# Fitting an antibody Fv to an XRE family regulator

A protein surface that mixes charged side chains, hydrophobic ones and exposed backbone poses a chemical problem. Covering the hydrophobic parts is favorable, but every polar group buried along with them needs a partner to replace the water it loses. The site considered here, a set of helices and loops on an XRE family transcriptional regulator from Cyanophyceae, is such a surface.

Target sequence: MLTAEEFRFARAIDLERLTGIDASCFAAWSKTRQISERNLEAIATALSMTKGEVLRGFELRRQDTQLATQVSSRLKELTAS

Starting Fv: VH: EVQLQQSGPVLVKPGASVKISCKASGYTSIGSAIHWVRQSNGKSLEWIGRIYLFTDITSYKHNFKDKASLTVDKSSSTAYMELHSLTSEDSAVYYCARLDFDYWGQGTTLTVSS VL: QAVVTQESALTTSPGETVTLTCRSSTGAVTDGYYVNWVQEKPDHLFTGLIAGTNKRLPGVPARFSGSLIGDKAALTITGAQTEDEAIYFCALESRLLVVFGGGTKLTVL

Predicted structure:
Amino acid sequence: MLTAEEFRFARAIDLERLTGIDASCFAAWSKTRQISERNLEAIATALSMTKGEVLRGFELRRQDTQLATQVSSRLKELTAS
Amino acid sequence: EVQLQQSGPVLVKPGASVKISCKASGYTSIGSAIHWVRQSNGKSLEWIGRIYLFTDITSYKHNFKDKASLTVDKSSSTAYMELHSLTSEDSAVYYCARLDFDYWGQGTTLTVSS
Amino acid sequence: QAVVTQESALTTSPGETVTLTCRSSTGAVTDGYYVNWVQEKPDHLFTGLIAGTNKRLPGVPARFSGSLIGDKAALTITGAQTEDEAIYFCALESRLLVVFGGGTKLTVL
Repeated sequence: MLTAEEFRFARAIDLERLTGIDASCFAAWSKTRQISERNLEAIATALSMTKGEVLRGFELRRQDTQLATQVSSRLKELTAS
Repeated sequence: EVQLQQSGPVLVKPGASVKISCKASGYTSIGSAIHWVRQSNGKSLEWIGRIYLFTDITSYKHNFKDKASLTVDKSSSTAYMELHSLTSEDSAVYYCARLDFDYWGQGTTLTVSS
Repeated sequence: QAVVTQESALTTSPGETVTLTCRSSTGAVTDGYYVNWVQEKPDHLFTGLIAGTNKRLPGVPARFSGSLIGDKAALTITGAQTEDEAIYFCALESRLLVVFGGGTKLTVL
């Protein structure tokens, strides 16, 4: 049984291998794309998670993505001349 | 313990279609996904495709996309591969295997003969 | 399209350490691949040894180990035994597609 925290740090390509769902879908759902109820249920079943745990996992991944974007922008400012 | 039981040997004429089954036996499930692989003339293995049970997603090697159709019956824990438009070049032993290739079926011999 | 290459044959003796390799034509075998090692014994008896590059599957003897060495995947048998005489296939999985190598026939004298 995968936890929401484990899901948070799983590579998209490992989630792809476990579910058959293209890694780009996990990336998009971890950014801005809404996930359908059908896909949410399929992922939960495939990973032996509850739908709530999958949703929490995606929310944590989304927060990480937002932070990474903020850090990348700051680093670009540091190299600007 | 995982055991995969495949349907028996098949002899058909060119142009026919056949359906091969792969069933988990005992207290064992077929897991989350099933690969299908063939071995011709006791030599190299060719991966045909894989089906995921809970997402209903299939993936095929490009040259098998029009040759093979993979399905699963979740209620019976049985995976199926249908092979279409058979030619003598399709004569081989066909295997099912779990996602990690940890357990394999016993093989199904397919002979396509005029 | 990727070609996966293995040694066609290797010979070893009981107690020796032998390493089988698995190379991809498209580049180095990295941690972006899911690498499986499978043993074929007489009468088409297939069993899995290693999944995910280095995970020994349940029931597999401890003398079998998997790794990445340089740009290849490797299966190492530390202290080979006569019962290890078999054909060994690697399978490289990436992006939901799988390619088998041609297999290595290991002879244990």

All structures and binding effects described here come from computation, and none from measurement. Numbering runs sequentially along each chain rather than following an antibody scheme. Binder residues carry VH or VL, and residues without that label belong to the target.

In the starting model, VH Asp100 and VL Glu93 form salt bridges with target Arg17, while VH Tyr52, VH Leu99 and VL Tyr34 lie against it. CDR-H2 covers target Leu18 to Ile21 and reaches Ala42, Thr45 and Ala46. Each step mutates the template, the best design so far, which at first is the starting Fv.

## VH Tyr52→His and VL Lys55→Tyr

The call for VH Tyr52→His with VL Lys55→Tyr is that predicted binding goes down. The smaller histidine keeps the hydrogen bond to the Arg17 backbone and adds one to Gly20, but gives up tyrosine's packing against Arg17 and Leu18. Salt bridges from VL Asp31 to Arg11 and from VL Arg95 to Glu16 also disappear. VL position 55 has no steady target contact in either form. The lost contacts may outweigh the new bond, and the template stays.

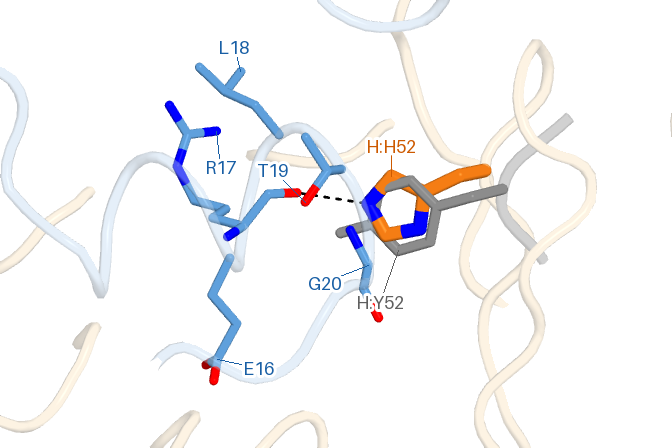
VH Tyr52→His beside target Glu16 to Gly20, with the old side chain in gray, the new one in orange and target residues in blue. Dashes in these pictures mark polar contacts in a single prediction; some don't hold up in repeat predictions, and the text doesn't count them.

## VH Thr55→Val and VL Tyr34→Leu

Together, VH Thr55→Val and VL Tyr34→Leu sharply decrease the computed affinity, and no reliable binding pose emerges. In the template, VH Thr55 hydrogen-bonds to the Thr19 backbone and rests against Ile21 and Ala42, while VL Tyr34 hydrogen-bonds to Arg17. Both replacements remove a hydroxyl, which could leave polar target groups without partners.

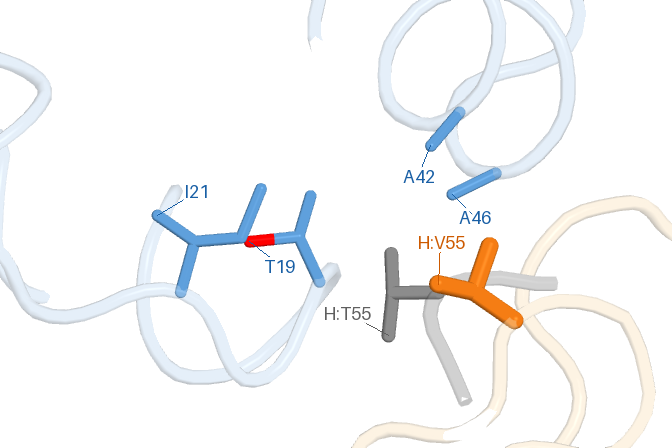
VH Thr55→Val, overlaid on the template's pose, with target Thr19, Ile21, Ala42 and Ala46.

## VH Phe54→Gly and VL Leu96→Asn

The variant with VH Phe54→Gly and VL Leu96→Asn is predicted to be a far weaker binder than the template, and cannot be placed with confidence. Glycine removes the ring that covers Thr45 and Ala46. Asparagine puts a polar amide where leucine meets Glu16 and Gly20. Losing nonpolar surface in two places is a plausible cause.

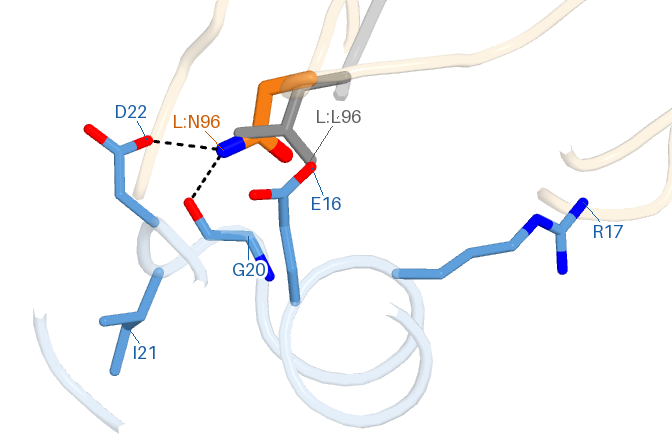
VL Leu96→Asn near target Glu16, Arg17, Gly20, Ile21 and Asp22.

## VH Leu99→His and VL Arg95→Ile

Against the template, VH Leu99→His with VL Arg95→Ile is predicted to make a much poorer binder, with no dependable pose. VH Leu99 holds Arg17 through packing and a backbone hydrogen bond, and a rigid, polar ring may fit that space badly. Isoleucine also cannot replace the salt bridges from VL Arg95 to Glu16 and Asp22.

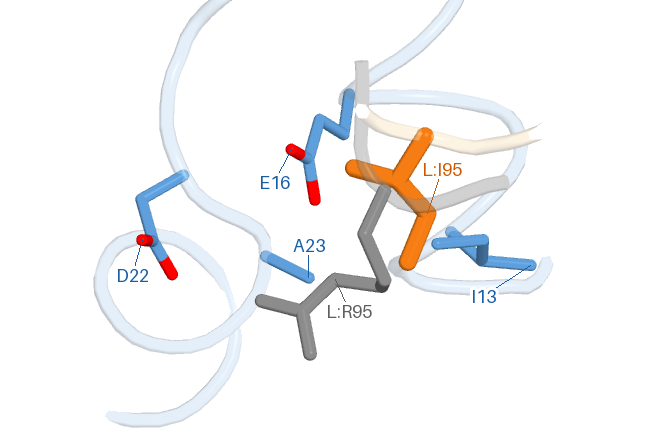
VL Arg95→Ile near target Ile13, Glu16, Asp22 and Ala23.

## VH Leu99→His and VL Arg95→Met

Modelled binding after VH Leu99→His and VL Arg95→Met moves steeply downward, and the pose is again uncertain. Methionine is closer to arginine in length and flexibility than isoleucine is, but it is still uncharged. Since this step and the previous one share the histidine and the lost charge, either could be responsible.

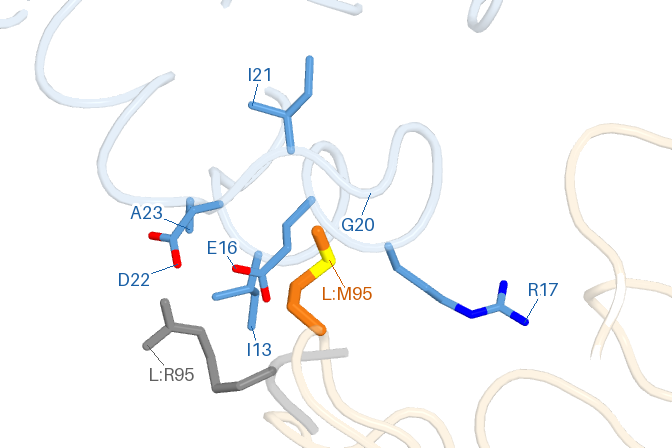
VL Arg95→Met, overlaid on the template's pose, with target residues including Glu16, Arg17 and Asp22.

## VH Leu99→Ile and VH Asp100→Ser

For VH Leu99→Ile with VH Asp100→Ser, the prediction is a large drop in binding, without a credible pose. Both CDR-H3 residues contact Arg17 in the template. Serine cannot form aspartate's salt bridge, and isoleucine branches closer to the backbone than leucine does. The arginine probably loses some charge compensation, some fit, or both.

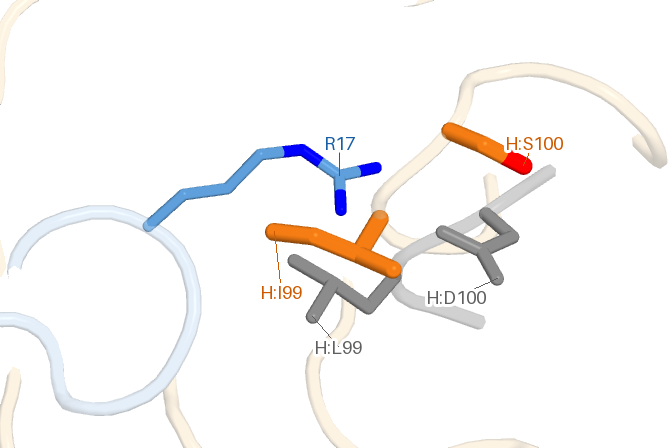
VH Leu99→Ile and VH Asp100→Ser beside target Arg17.

## VH Ala33→Val and VH Tyr52→His

Combining VH Ala33→Val with VH Tyr52→His increases the predicted affinity, and the pose shifts. Valine just grazes Leu18, where alanine had no steady contact. Histidine leaves tyrosine's place along Arg17 to Gly20 and settles against Ala46. VH Ile30 now meets Leu18 and Leu47, and VH Arg50 hydrogen-bonds to the Arg17 backbone. In exchange, VH Phe54 loses its packing on Thr45 and Ala46, and VH Thr55 its bond to Thr19.

The same histidine is part of a predicted loss in the first step, so its value appears to depend on context. The gain may come from the new hydrophobic contacts of the shifted pose. This variant becomes the template.

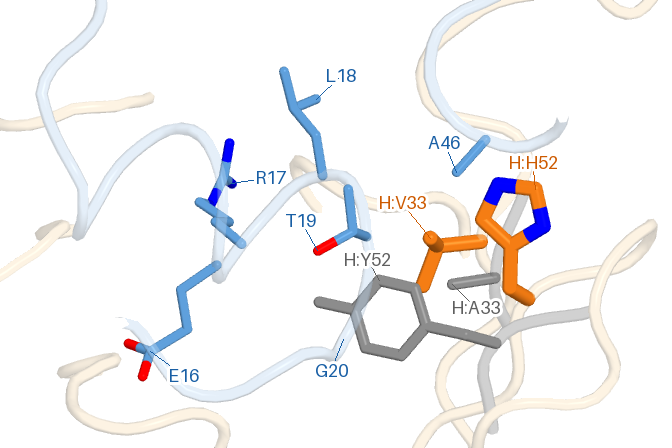
VH Tyr52→His and VH Ala33→Val with target Glu16 to Gly20 and Ala46.

## VH Ile30→Ala and VL Leu96→Asn

The VH Ile30→Ala, VL Leu96→Asn variant is expected to bind far more weakly than the new template. Alanine still touches Leu47 but no longer reaches Leu18. Asparagine trades leucine's packing against Glu16 and Gly20 for a hydrogen bond to Glu16. VH Gly31 and VH His52 gain backbone hydrogen bonds to the target, while VH Arg50 loses its own and VH His52 leaves Ala46. The new polar contacts seem not to repay the lost packing.

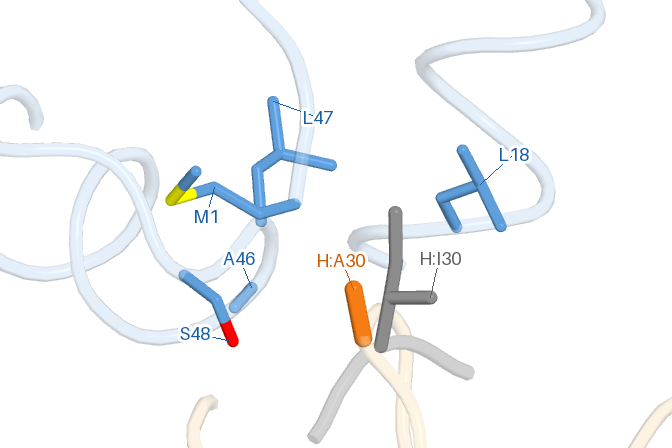
VH Ile30→Ala near target Met1, Leu18, Ala46, Leu47 and Ser48.

## VH Ser29→Asn and VL Tyr34→Ile

Relative to the template, VH Ser29→Asn with VL Tyr34→Ile leaves a poorer predicted binder. VH position 29 makes no lasting target contact before or after. In the shifted pose, VL Tyr34 lies against Arg17 and hydrogen-bonds to Asp14. Isoleucine keeps the first contact but cannot make the second, and VL Glu93 also loses its packing against Arg17. This suggests that hydrophobic bulk does only part of tyrosine's job.

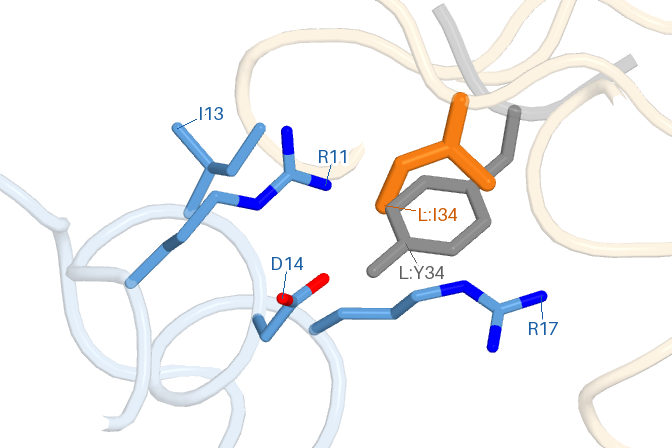
VL Tyr34→Ile near target Arg11, Ile13, Asp14 and Arg17.

## VH His52→Trp and VH Ile57→Trp

With VH His52→Trp and VH Ile57→Trp, computed binding falls a long way, and no trustworthy pose is found. The template's residues sit against Ala46 and against Gly20 and Ile21, respectively. Alanine and glycine let a partner approach closely, so two large indole rings may crowd this part of the interface.

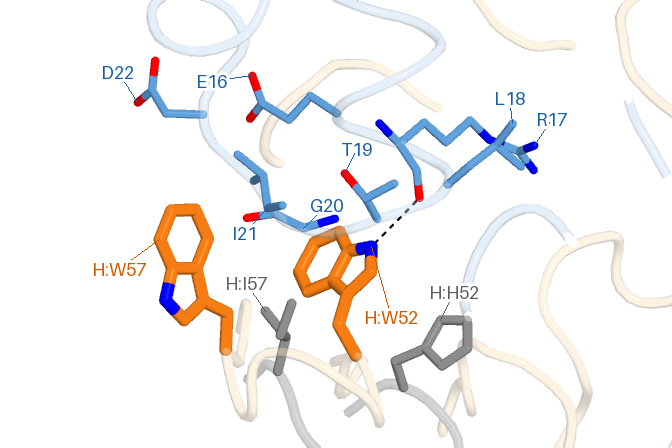
VH His52→Trp and VH Ile57→Trp with target Glu16 to Asp22.

## VH Thr28→Ser and VL Lys55→Asn

The forecast for VH Thr28→Ser with VL Lys55→Asn is that binding stays about flat. Neither position engages the target steadily in either form, which fits the result. VL Tyr34 gains a hydrogen bond to Arg17 without evident benefit, and the mutations are not carried forward.

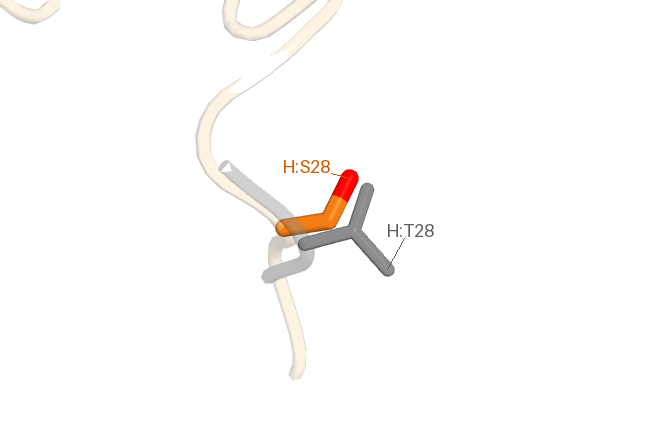
VH Thr28→Ser, with no target residue close enough to be drawn.

## VL Tyr34→Arg and VL Leu96→Phe

Introducing VL Tyr34→Arg and VL Leu96→Phe greatly lowers the modelled affinity and leaves the pose unresolved. An arginine could in principle pair with Asp14, but it also brings positive charge next to Arg17, where tyrosine offers a neutral ring. Phenylalanine may be too bulky for leucine's place against Glu16 and Gly20.

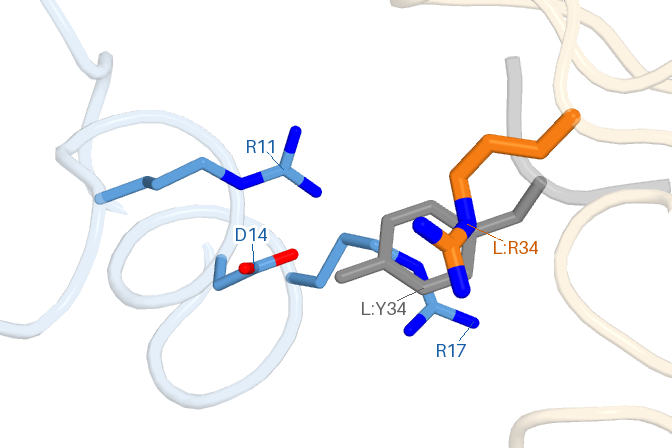
VL Tyr34→Arg near target Arg11, Asp14 and Arg17.

## VH Phe54→Leu and VH Ile57→Met

The variant carrying VH Phe54→Leu and VH Ile57→Met is about equal to the template in predicted binding. Phenylalanine only brushes Thr45 in this pose, and leucine does the same. Methionine keeps isoleucine's contact with Ile21 but not with Gly20, and VH Thr55 loses touch with Ala42. These positions appear to tolerate modest hydrophobic swaps. The template is retained.

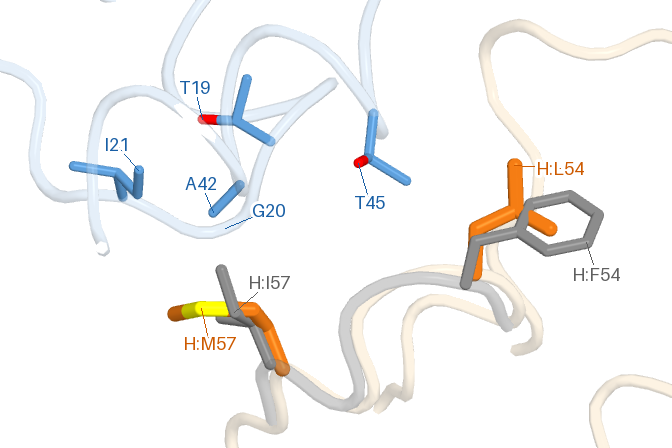
VH Ile57→Met and VH Phe54→Leu with target Thr19, Gly20, Ile21, Ala42 and Thr45.

## VL Gly32→Leu and VL Ser94→Arg

Compared with the template, VL Gly32→Leu with VL Ser94→Arg is predicted to give a better binder. Leucine makes light contact with Ile13, a hydrophobic residue that glycine does not engage. VL position 94 has no steady target contact as serine or arginine. The small new contact may help, but it hardly explains the gain, and neither mutation can be credited alone. Both enter the template.

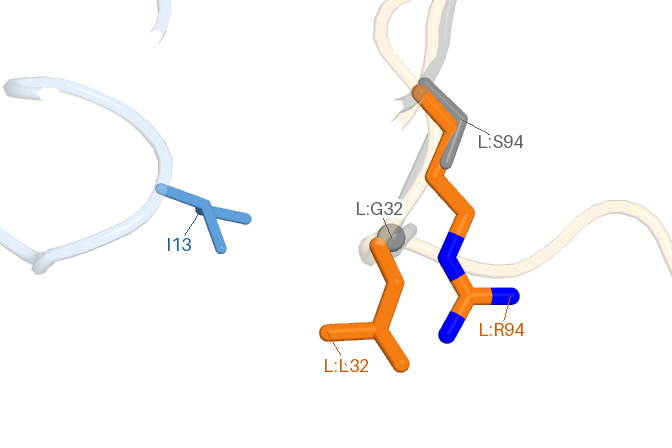
VL Gly32→Leu and VL Ser94→Arg with target Ile13.

## VH Ser32→Asn and VH Ile34→Val

After VH Ser32→Asn and VH Ile34→Val, modelled binding moves upward. Neither CDR-H1 position holds a target contact before or after, so the contacts do not explain this result. An indirect effect on the loop that carries VH Ile30 and VH Val33 is one possibility. The template takes on both mutations.

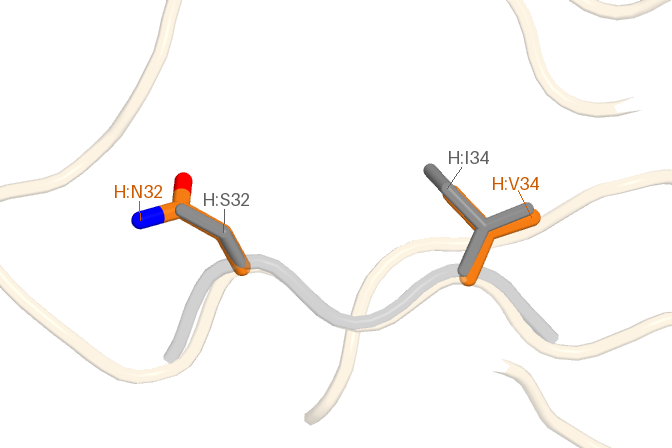
VH Ser32→Asn and VH Ile34→Val, with no target residue near enough to be shown.

## VL Glu93→Asp and VL Leu96→Ile

The call for VL Glu93→Asp with VL Leu96→Ile is a steep fall in predicted binding, with no convincing pose. Aspartate keeps the charge but is one methylene shorter, and may not reach Arg17 as glutamate does. Isoleucine changes the shape presented to Glu16 and Gly20. Even conservative mutations can evidently be costly where geometry matters.

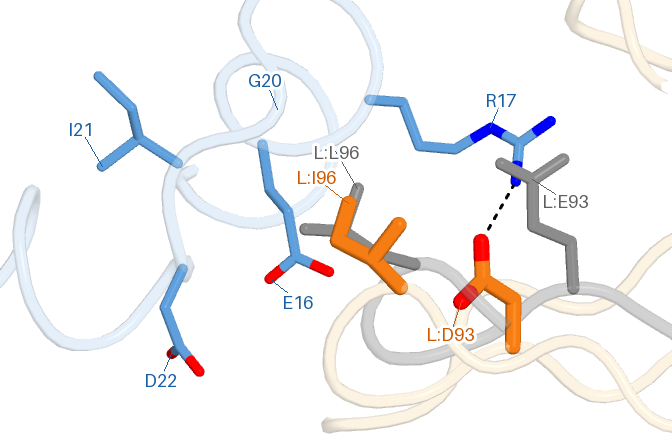
VL Leu96→Ile and VL Glu93→Asp near target Glu16, Arg17, Gly20, Ile21 and Asp22.

## VH Arg50→Gln and VH Leu99→Tyr

The pairing of VH Arg50→Gln and VH Leu99→Tyr strongly decreases the expected affinity, and the binder finds no settled pose. Glutamine may be too short to keep arginine's hydrogen bond to the Arg17 backbone. Tyrosine puts a large ring where leucine fits against Arg17, echoing the earlier predicted losses with histidine and isoleucine there.

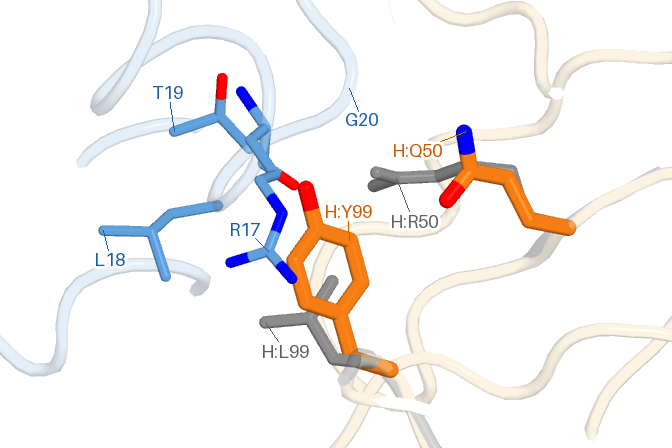
VH Leu99→Tyr and VH Arg50→Gln, overlaid on the template's pose, with target Arg17 to Gly20.

## VH Arg50→Tyr and VL Tyr34→Asn

The VH Arg50→Tyr, VL Tyr34→Asn variant is computed to be a much weaker binder than the template, and its placement is unreliable. Tyrosine lacks the flexible reach with which VH Arg50 finds the Arg17 backbone. Asparagine is probably too small both to cover Arg17 and to bond with Asp14. The template stands.

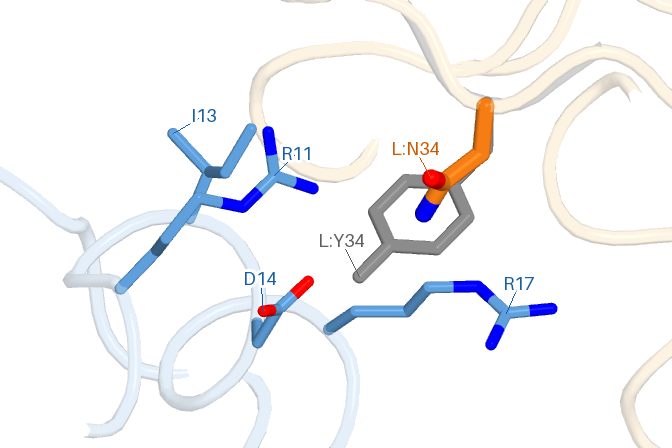
VL Tyr34→Asn, overlaid on the template's pose, with target Arg11, Ile13, Asp14 and Arg17.

## The resulting Fv

The best design carries VH Ser32→Asn, VH Ala33→Val, VH Ile34→Val, VH Tyr52→His, VL Gly32→Leu and VL Ser94→Arg. It is predicted to bind far better than the starting Fv, and its interface is modelled with confidence.

Final Fv: VH: EVQLQQSGPVLVKPGASVKISCKASGYTSIGNVVHWVRQSNGKSLEWIGRIHLFTDITSYKHNFKDKASLTVDKSSSTAYMELHSLTSEDSAVYYCARLDFDYWGQGTTLTVSS VL: QAVVTQESALTTSPGETVTLTCRSSTGAVTDLYYVNWVQEKPDHLFTGLIAGTNKRLPGVPARFSGSLIGDKAALTITGAQTEDEAIYFCALERRLLVVFGGGTKLTVL

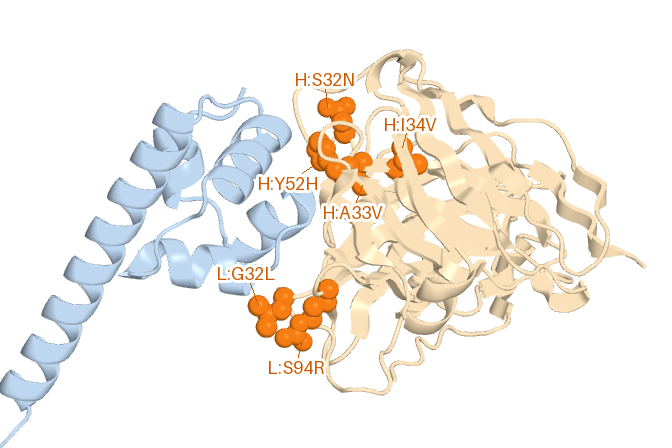
The whole final complex, with the target in pale blue, the binder in pale orange and the side chains that differ from the start as orange spheres.

## What this target wants from a binder

The predictions favor a binder built around target Arg17. VH Asp100 and VL Glu93 supply carboxylates for its charge, VH Leu99 and VL Tyr34 enclose its side chain, and VH Arg50 hydrogen-bonds to its backbone. A tyrosine at VL position 34 also bonds with Asp14, and the VL Asp31 backbone holds Arg11.

Around that center, the models favor moderately sized side chains that pack closely: VH Ile30 against Leu18 and Leu47, VH His52 against Ala46, VH Thr55 along Ala42, Thr45 and Ala46, VH Ile57 against Gly20 and Ile21, and VL Leu96 against Glu16 and Gly20.

They disfavor removing or shortening the acids near Arg17, replacing its other partners, trading hydrophobic packing for polar contacts, and crowding CDR-H2 with tryptophans. Because every step changes two residues, these preferences are inferences from pairs. The predicted gains come mostly from mutations at the edge of the interface or just behind it, with the charged partners of Arg17 left intact.